User: What are the two sequences, and where do they meet?

Advisor: The target is vacuolar protein-sorting-associated protein 25 (VPS25), a subunit of the ESCRT-II membrane-sorting complex.

Target sequence: MVDFDWPWQYKFPPFFTIQPNIETFKKQLEAWCSLVLDYQRHIKQYTLDVTEAQNSELFYNKQLNRRLSLEAIYVVLDELKRRGNLEWKDKSKKSCTLIWRTPAEWGKIIYNWICSRAMNNTVCTLFELSDGEDSEGQEFHGLDKEILIRALKSLESEGKAEFMVFDGSEGVKFF

Starting binder, a 76-residue minibinder: MKKELIEALLEAVKQYEKVNKEDYDEFLGIPFEEWKKLSGEEKIELLLKAIKDKDNKEKRLYAEWVLGVDEEEAEQ

In silico complex, binder last:
């Protein structure tokens, strides 16, 4: 099943308005941070464009006719950055990369898949890992190229992979 | 219940009502016009009772949200 399991807060209209009570706001912010990560992970979108997100079902519940304001969206995204779960692409804060796994954690997932397919000592292109037919269904399929490279470099630092040029394109050999 | 806690809960209710008036048409099963006639203490009692309502999860979660506390904190 691929349908997203929306949390109870998403169906609760006050969730879409920054709450003035400090204790309630802390709970609200925690719930939004979790929701952003869980939803984007579910749809496998590792980048988020703020303008597009304002109108997405993540921040706009059409059934309730409620949306999180732009100001509130930035409160949530800035908290995700503070927690290490988000990196802004530049100073304009129009686009960001979501980070729910460390490079080492992504590397382990990729390496386990390579080993499960007995693909050690063969060369894979970055495209085959992220967009290839054989990797369909894997959590890393569709992973942002920047994050994928960081994961592979983590494996390289462990001696489990090596970057190389293969047939005129970038590749990686797993050991 | 300590006076400082009661004052914090009263403020929480007041703050919630200011920003969420559209959501009060039917809160805790009480129309907003009747709800706003209640004293702050009466509102707190209803909300604290709702937090302890084992048969209505939605009311419990709403009340915890309004007061900024959970069931354990409310029992203090």

The site is mostly one stretch near the target's N-terminus, from W8 to Q28, plus R66. It offers greasy surface (W8, F12, P13, P14, F15) beside polar residues (T17, Q19, N21, T24, Q28) and the charged E23, K27 and R66. The binder reaches it with helix 1, the loop after it, helix 2 and helix 5. Every structure and every outcome here is a computer prediction, not a laboratory measurement. All mutations are in the binder.

User: Start with helix 1. What about Y16D?

Advisor: In the starting design, Y16 packs against the target's P14. The mutation is predicted to be damaging, so Y16 stays. D16 has no reliably modelled position at the interface. A likely reason is that a small, charged side chain can't replace an aromatic ring against a proline.

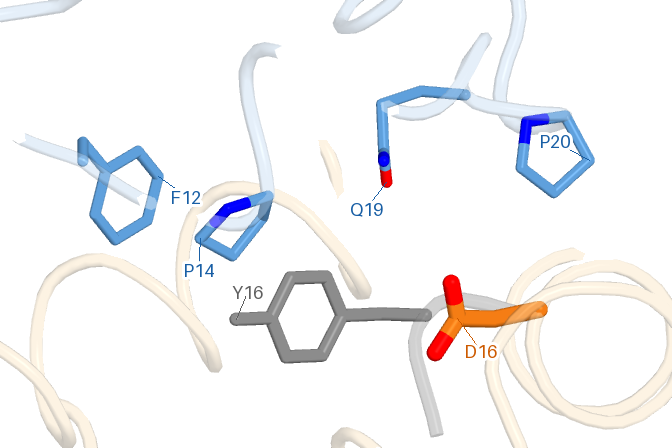
Y16D, with the old side chain in gray, the new one in orange and the target's F12, P14, Q19 and P20 in blue. Throughout, dashed lines are the polar contacts of just the one model drawn; the description keeps to bonds found in a majority of the models.

User: Next, a double variant: D23F in helix 2 with L61F in helix 5.

Advisor: D23 forms a salt bridge with the target's R66, and L61 packs on the target's W8. Together the two mutations rank worse, and the working design is unchanged. Neither phenylalanine is placed with confidence. D23F gives up a charge that faces an arginine, which may contribute, but the pair can't be separated.

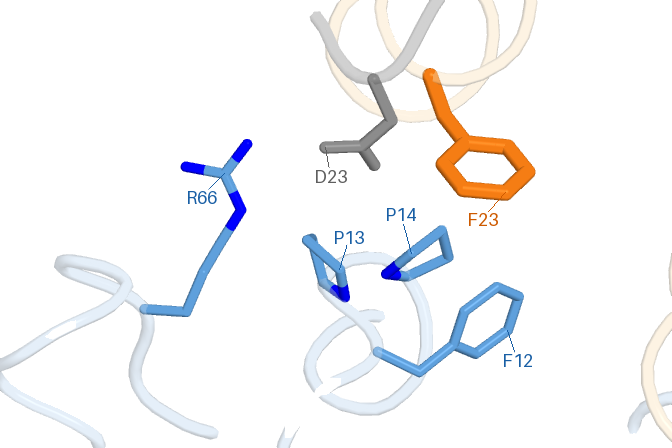
D23F from the double variant, near the target's F12, P13, P14 and R66.

User: What does Q15E do?

Advisor: Q15, in helix 1, packs on the target's P20, and its side chain hydrogen-bonds to the backbone of the target's N21. The variant scores level with the working design, which keeps Q15. E15 still rests on P20 but loses the hydrogen bond, so that bond seems to add little to the prediction.

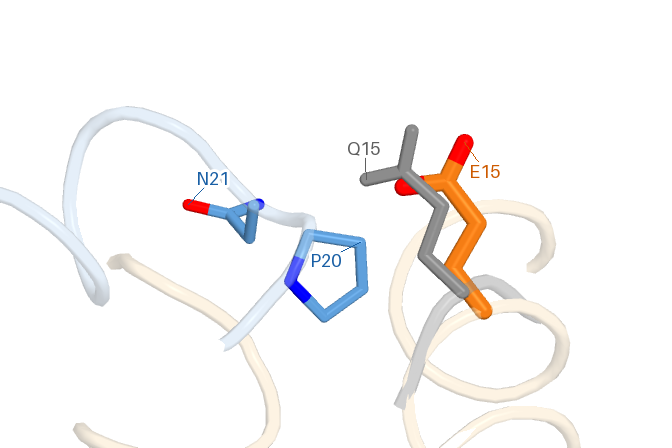
Q15E beside the target's P20 and N21.

User: And W65H, in helix 5?

Advisor: W65 has the broadest contact in the design: it packs on the target's F12, F15, Q19, T24 and Q28, and its backbone hydrogen-bonds to T24. Replacing it is computed to be unfavorable, and W65 remains. H65 has no dependable pose. Histidine is smaller and more polar, so it probably can't cover the same greasy surface.

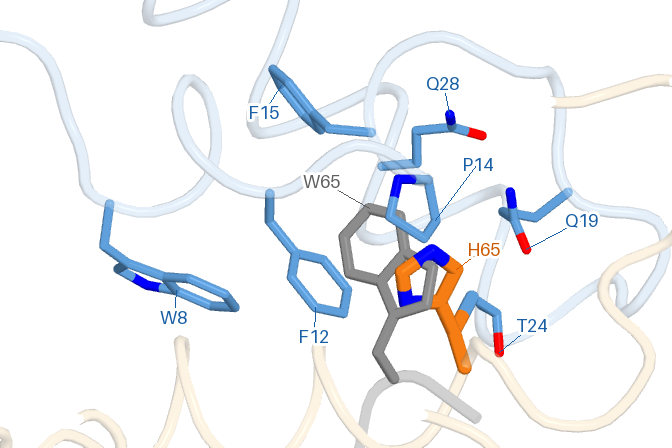
W65H among the target's W8, F12, P14, F15, Q19, T24 and Q28.

User: One position over from L61, what about Y62F?

Advisor: Y62 packs on the target's F12. Removing its hydroxyl is predicted to be tolerated, with no real change either way, so the working design keeps Y62. F62 makes the same contact, which suggests that the ring matters here more than the hydroxyl.

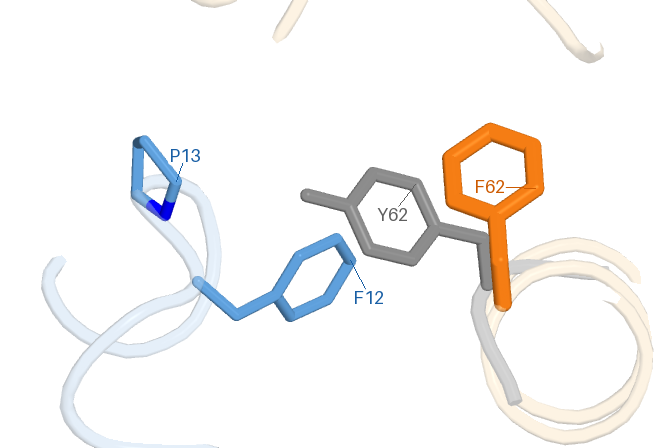
Y62F beside the target's F12 and P13.

User: D25A is in helix 2. Does D25 touch the target at all?

Advisor: Not steadily, and neither does A25. Even so, the variant ranks better, and D25A is carried forward. The one new contact is made by a neighbor, the binder's F27, which now packs on the target's F12. That may help, but the contacts don't really explain the gain.

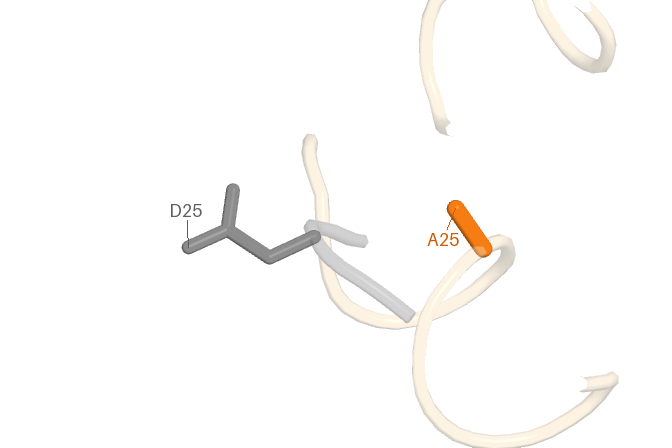
D25A, with the old binder laid onto the new pose; no target residue is close enough to be drawn.

User: Now four mutations at once: A12M, L61H, Y62Q and W65M.

Advisor: A12 lies near the target's N21 with little contact. L61 packs on W8 and Y62 on F12, while W65 now spans W8, F12, P14, F15, Q19, T24 and Q28. The variant scores far below the working design, which stays as it was. None of the four new side chains is confidently placed. Losing two aromatic rings from a greasy surface is a plausible cause, though no single mutation can be blamed.

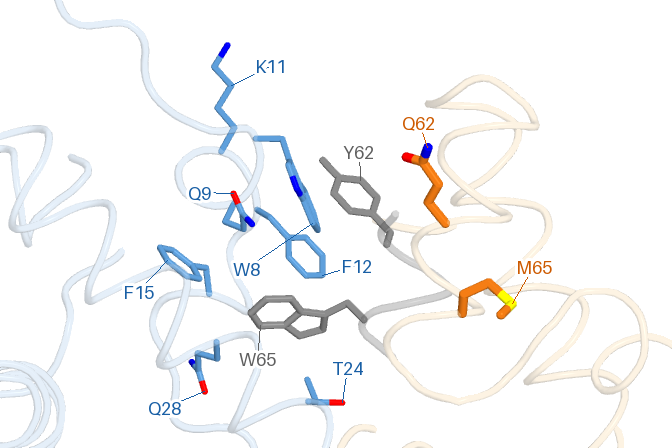
W65M and Y62Q from the four-mutation variant, near the target's W8, Q9, K11, F12, F15, T24 and Q28.

User: Another set of four: A8K, Q15E, D23E and A74L.

Advisor: A8 and A74 have no steady contact with the target, Q15 packs on P20, and D23 at this stage packs on P14. The combination is computed to be favorable, and all four mutations are carried forward. The binder's E23 keeps P14 and adds a salt bridge to the target's R66, a natural match of opposite charges. But the whole pose shifts: Y16 gains T17, Q19 and P20, while F27 loses F12. The gain belongs to the set, not to any one member.

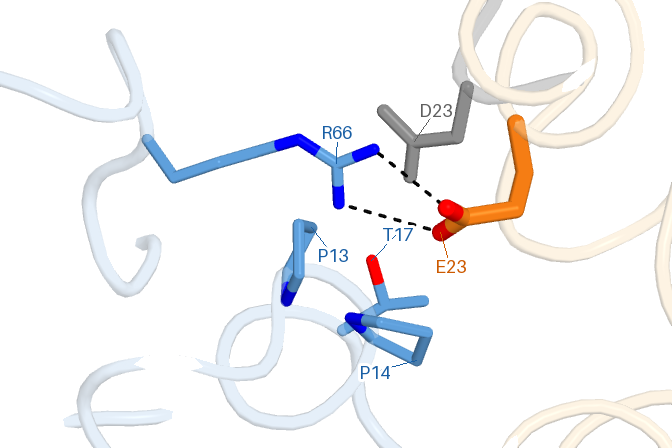
D23E from the four-mutation variant, with the old binder laid onto the new pose, near the target's P13, P14, T17 and R66.

User: With Y16 now better engaged, what about Y16N together with L61N?

Advisor: Y16 packs on the target's T17, Q19 and P20 and hydrogen-bonds to Q19; L61 packs on W8 and F12. The double variant ranks better and becomes the working design. N16 hydrogen-bonds to the backbone of the target's N21 and to T24, while N61 keeps only W8. The pose shifts again, and the binder's E26 loses a salt bridge to R66. A small polar side chain plausibly suits the polar surface near N21 and T24, but the two mutations aren't separated.

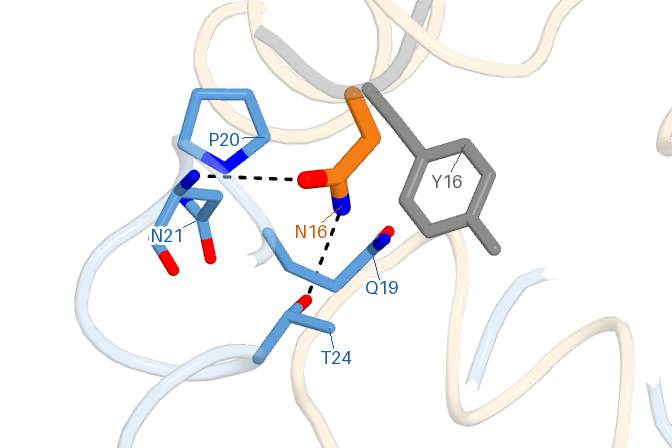
Y16N from the double variant, with the old binder laid onto the new pose, near the target's Q19, P20, N21 and T24.

User: How much does the charge on the binder's E23 matter? Consider E23Q.

Advisor: E23 packs on the target's P14 and forms the salt bridge with R66. Neutralizing it makes almost no predicted difference, and E23 stays. Q23 still packs on P14 without the salt bridge, so the charge itself appears to count for little here.

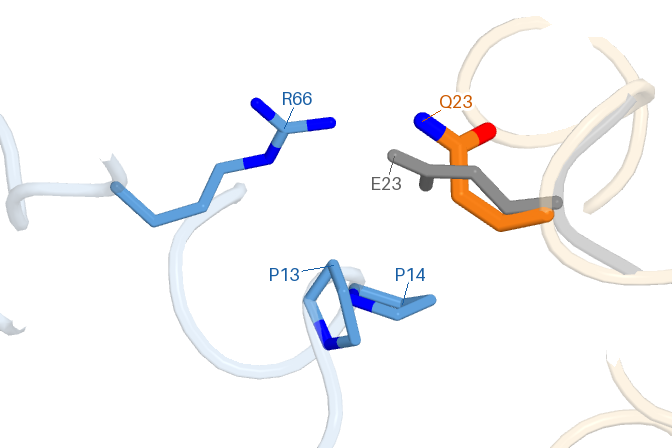
E23Q beside the target's P13, P14 and R66.

User: A12G is about as small as a change gets. What happens?

Advisor: In this pose A12 packs on the target's N21. The mutation is predicted to be damaging and isn't kept. G12 hardly contacts N21, and the missing methyl group is the simplest explanation.

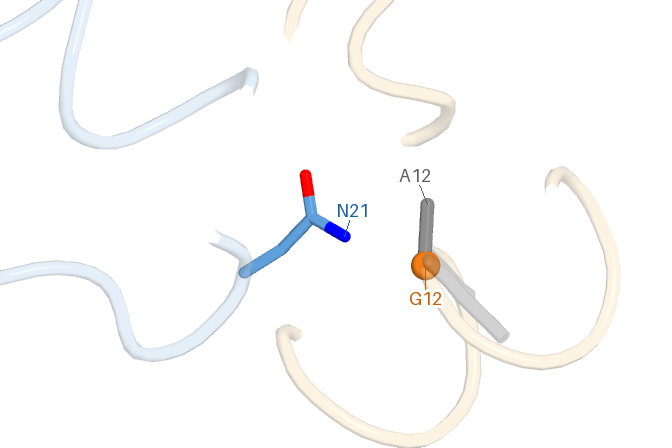
A12G beside the target's N21.

User: Suppose N16 becomes greasy instead: N16L?

Advisor: N16 hydrogen-bonds to the backbone of the target's N21 and to T24, and also packs on T24. N16L scores far below the working design, which keeps N16. L16 has no steady contact, and nearby A12, E15 and W65 each lose a contact as well. Leucine can't form those side-chain hydrogen bonds, which probably accounts for much of the loss.

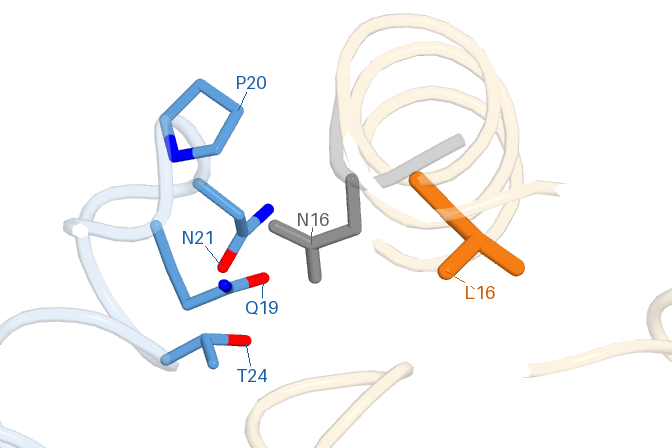
N16L near the target's Q19, P20, N21 and T24.

User: G68 sits in the loop after helix 5. What about G68N?

Advisor: G68 passes close to the target's N21, E23, T24 and K27 with only slight contact. The variant ranks far worse, and the glycine stays. Yet N68 does find partners, packing on the target's E23 and hydrogen-bonding to K27. Meanwhile the binder's K8, A12 and E15 lose their contacts with E23, N21 and P20. Perhaps there is too little room here for a side chain.

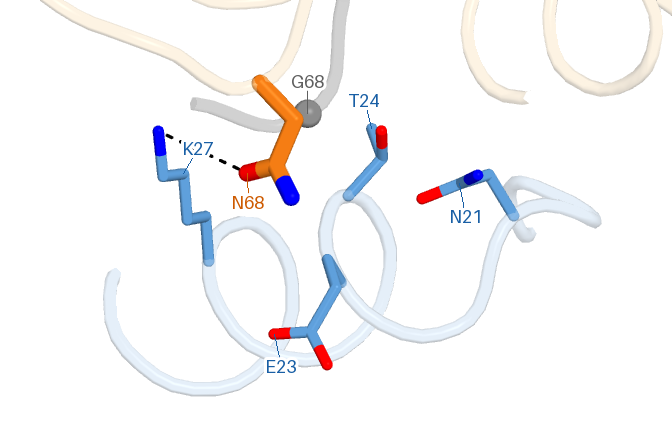
G68N near the target's N21, E23, T24 and K27.

User: If glycine is too small at position 12, what about A12M?

Advisor: A12 packs on the target's N21, and so does M12. Still, the mutation is computed to be unfavorable, and A12 remains. Around it, K8 loses the target's E23, E15 loses P20, and N16 loses its hydrogen bond to the N21 backbone. The longer side chain may hold helix 1 slightly away from the target.

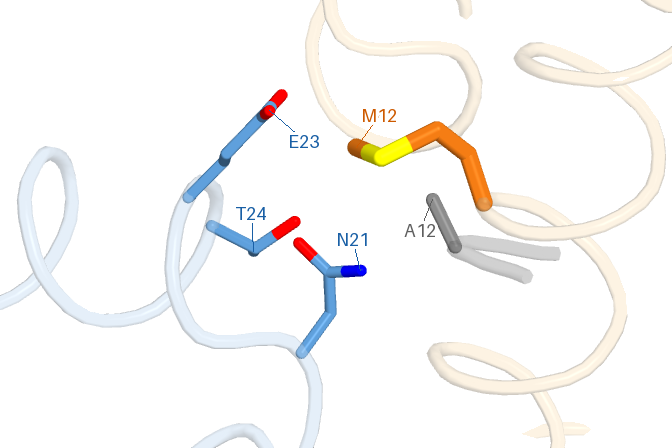
A12M near the target's N21, E23 and T24.

User: Y62F made no difference in the starting design. What about in this one?

Advisor: Y62 again packs on the target's F12. This time the mutation is predicted to be advantageous, and F62 is carried forward. F62 packs on both F12 and P14, and W65 gains P14 too, though N16 and Y24 give up some contacts. A ring without a hydroxyl fits this greasy patch, but the contacts don't settle why the benefit appears only in the newer pose.

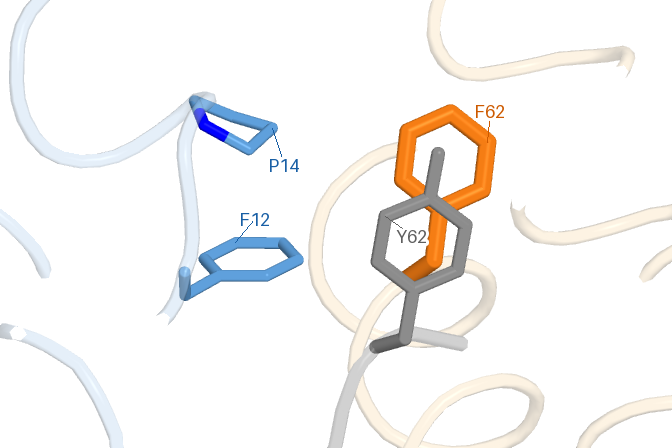
Y62F beside the target's F12 and P14.

User: Would a bigger ring go further? Take F62W.

Advisor: F62 packs on the target's F12 and P14. The tryptophan variant ranks far worse, so F62 stays. W62 reaches W8 and F12 but loses P14, and W65 also trades P14 for W8. The larger ring probably doesn't fit without disturbing its neighbor.

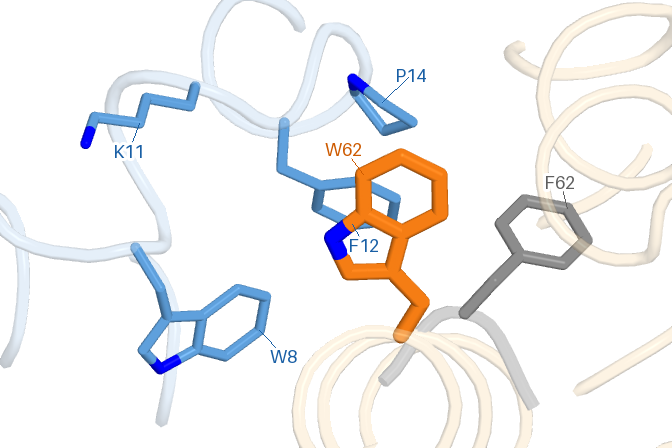
F62W near the target's W8, K11, F12 and P14.

User: And a loop pair, N20V with G68H?

Advisor: N20 packs on the target's P14 and hydrogen-bonds to Q19, while G68 only skims N21, E23, T24 and K27. Together the mutations are predicted to be strongly damaging, and neither is kept. Neither new side chain has a trustworthy position. Valine can't replace the asparagine's side-chain hydrogen bond, and G68N alone already ranked far worse, so both changes may contribute.

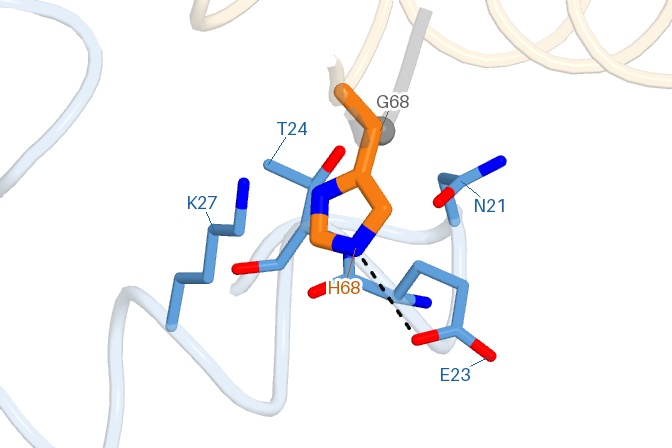
G68H from the double variant, near the target's N21, E23, T24 and K27.

User: So which design comes out best overall?

Advisor: The one that gained Y62F. It carries A8K, Q15E, Y16N, D23E, D25A, L61N, Y62F and A74L, and it is predicted to rank far better than the start.

Best design: MKKELIEKLLEAVKENEKVNKEEYAEFLGIPFEEWKKLSGEEKIELLLKAIKDKDNKEKRNFAEWVLGVDEEELEQ

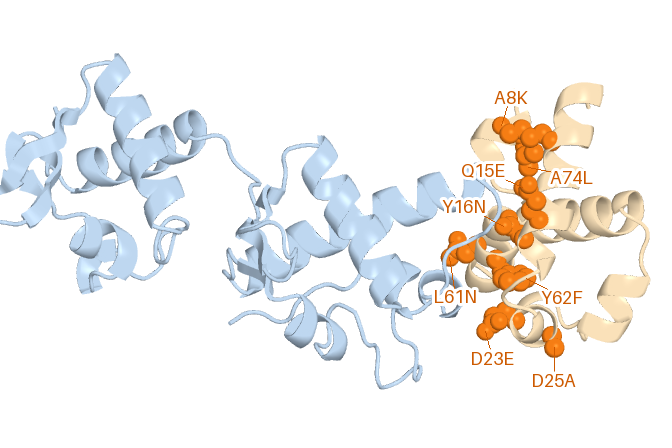
The final complex, with the target in pale blue, the binder in pale orange and the side chains that differ from the start as orange spheres.

User: What does this target want from a binder?

Advisor: The predictions favor an aromatic core in helix 5. W65 covers the target's F12, P14, F15 and nearby polar residues; histidine there ranks worse, and methionine fails only as part of a set. Position 62 favors phenylalanine on F12 and P14, with tyrosine close behind and tryptophan too large.

Helix 1 needs a close, mostly polar fit. Position 16 favors asparagine, which can hydrogen-bond near N21 and T24; leucine ranks far worse, and aspartate ranked worse in the starting pose. Position 12 favors alanine over both glycine and methionine. At position 15, glutamine and glutamate scored level when compared directly.

In the loops, keep G68 free of a side chain. N20 looks useful for its contacts with P14 and Q19, but it was only tested alongside a change at G68. At position 23 an acid can pair with R66, though glutamine does as well. Position 61 accepts asparagine against W8 in a favorable pair, so its own share is unknown.

Avoid bulk where the binder runs close to the target, and avoid giving up the helix 5 rings. New contacts alone are a poor guide: G68N gained some and still ranked far worse.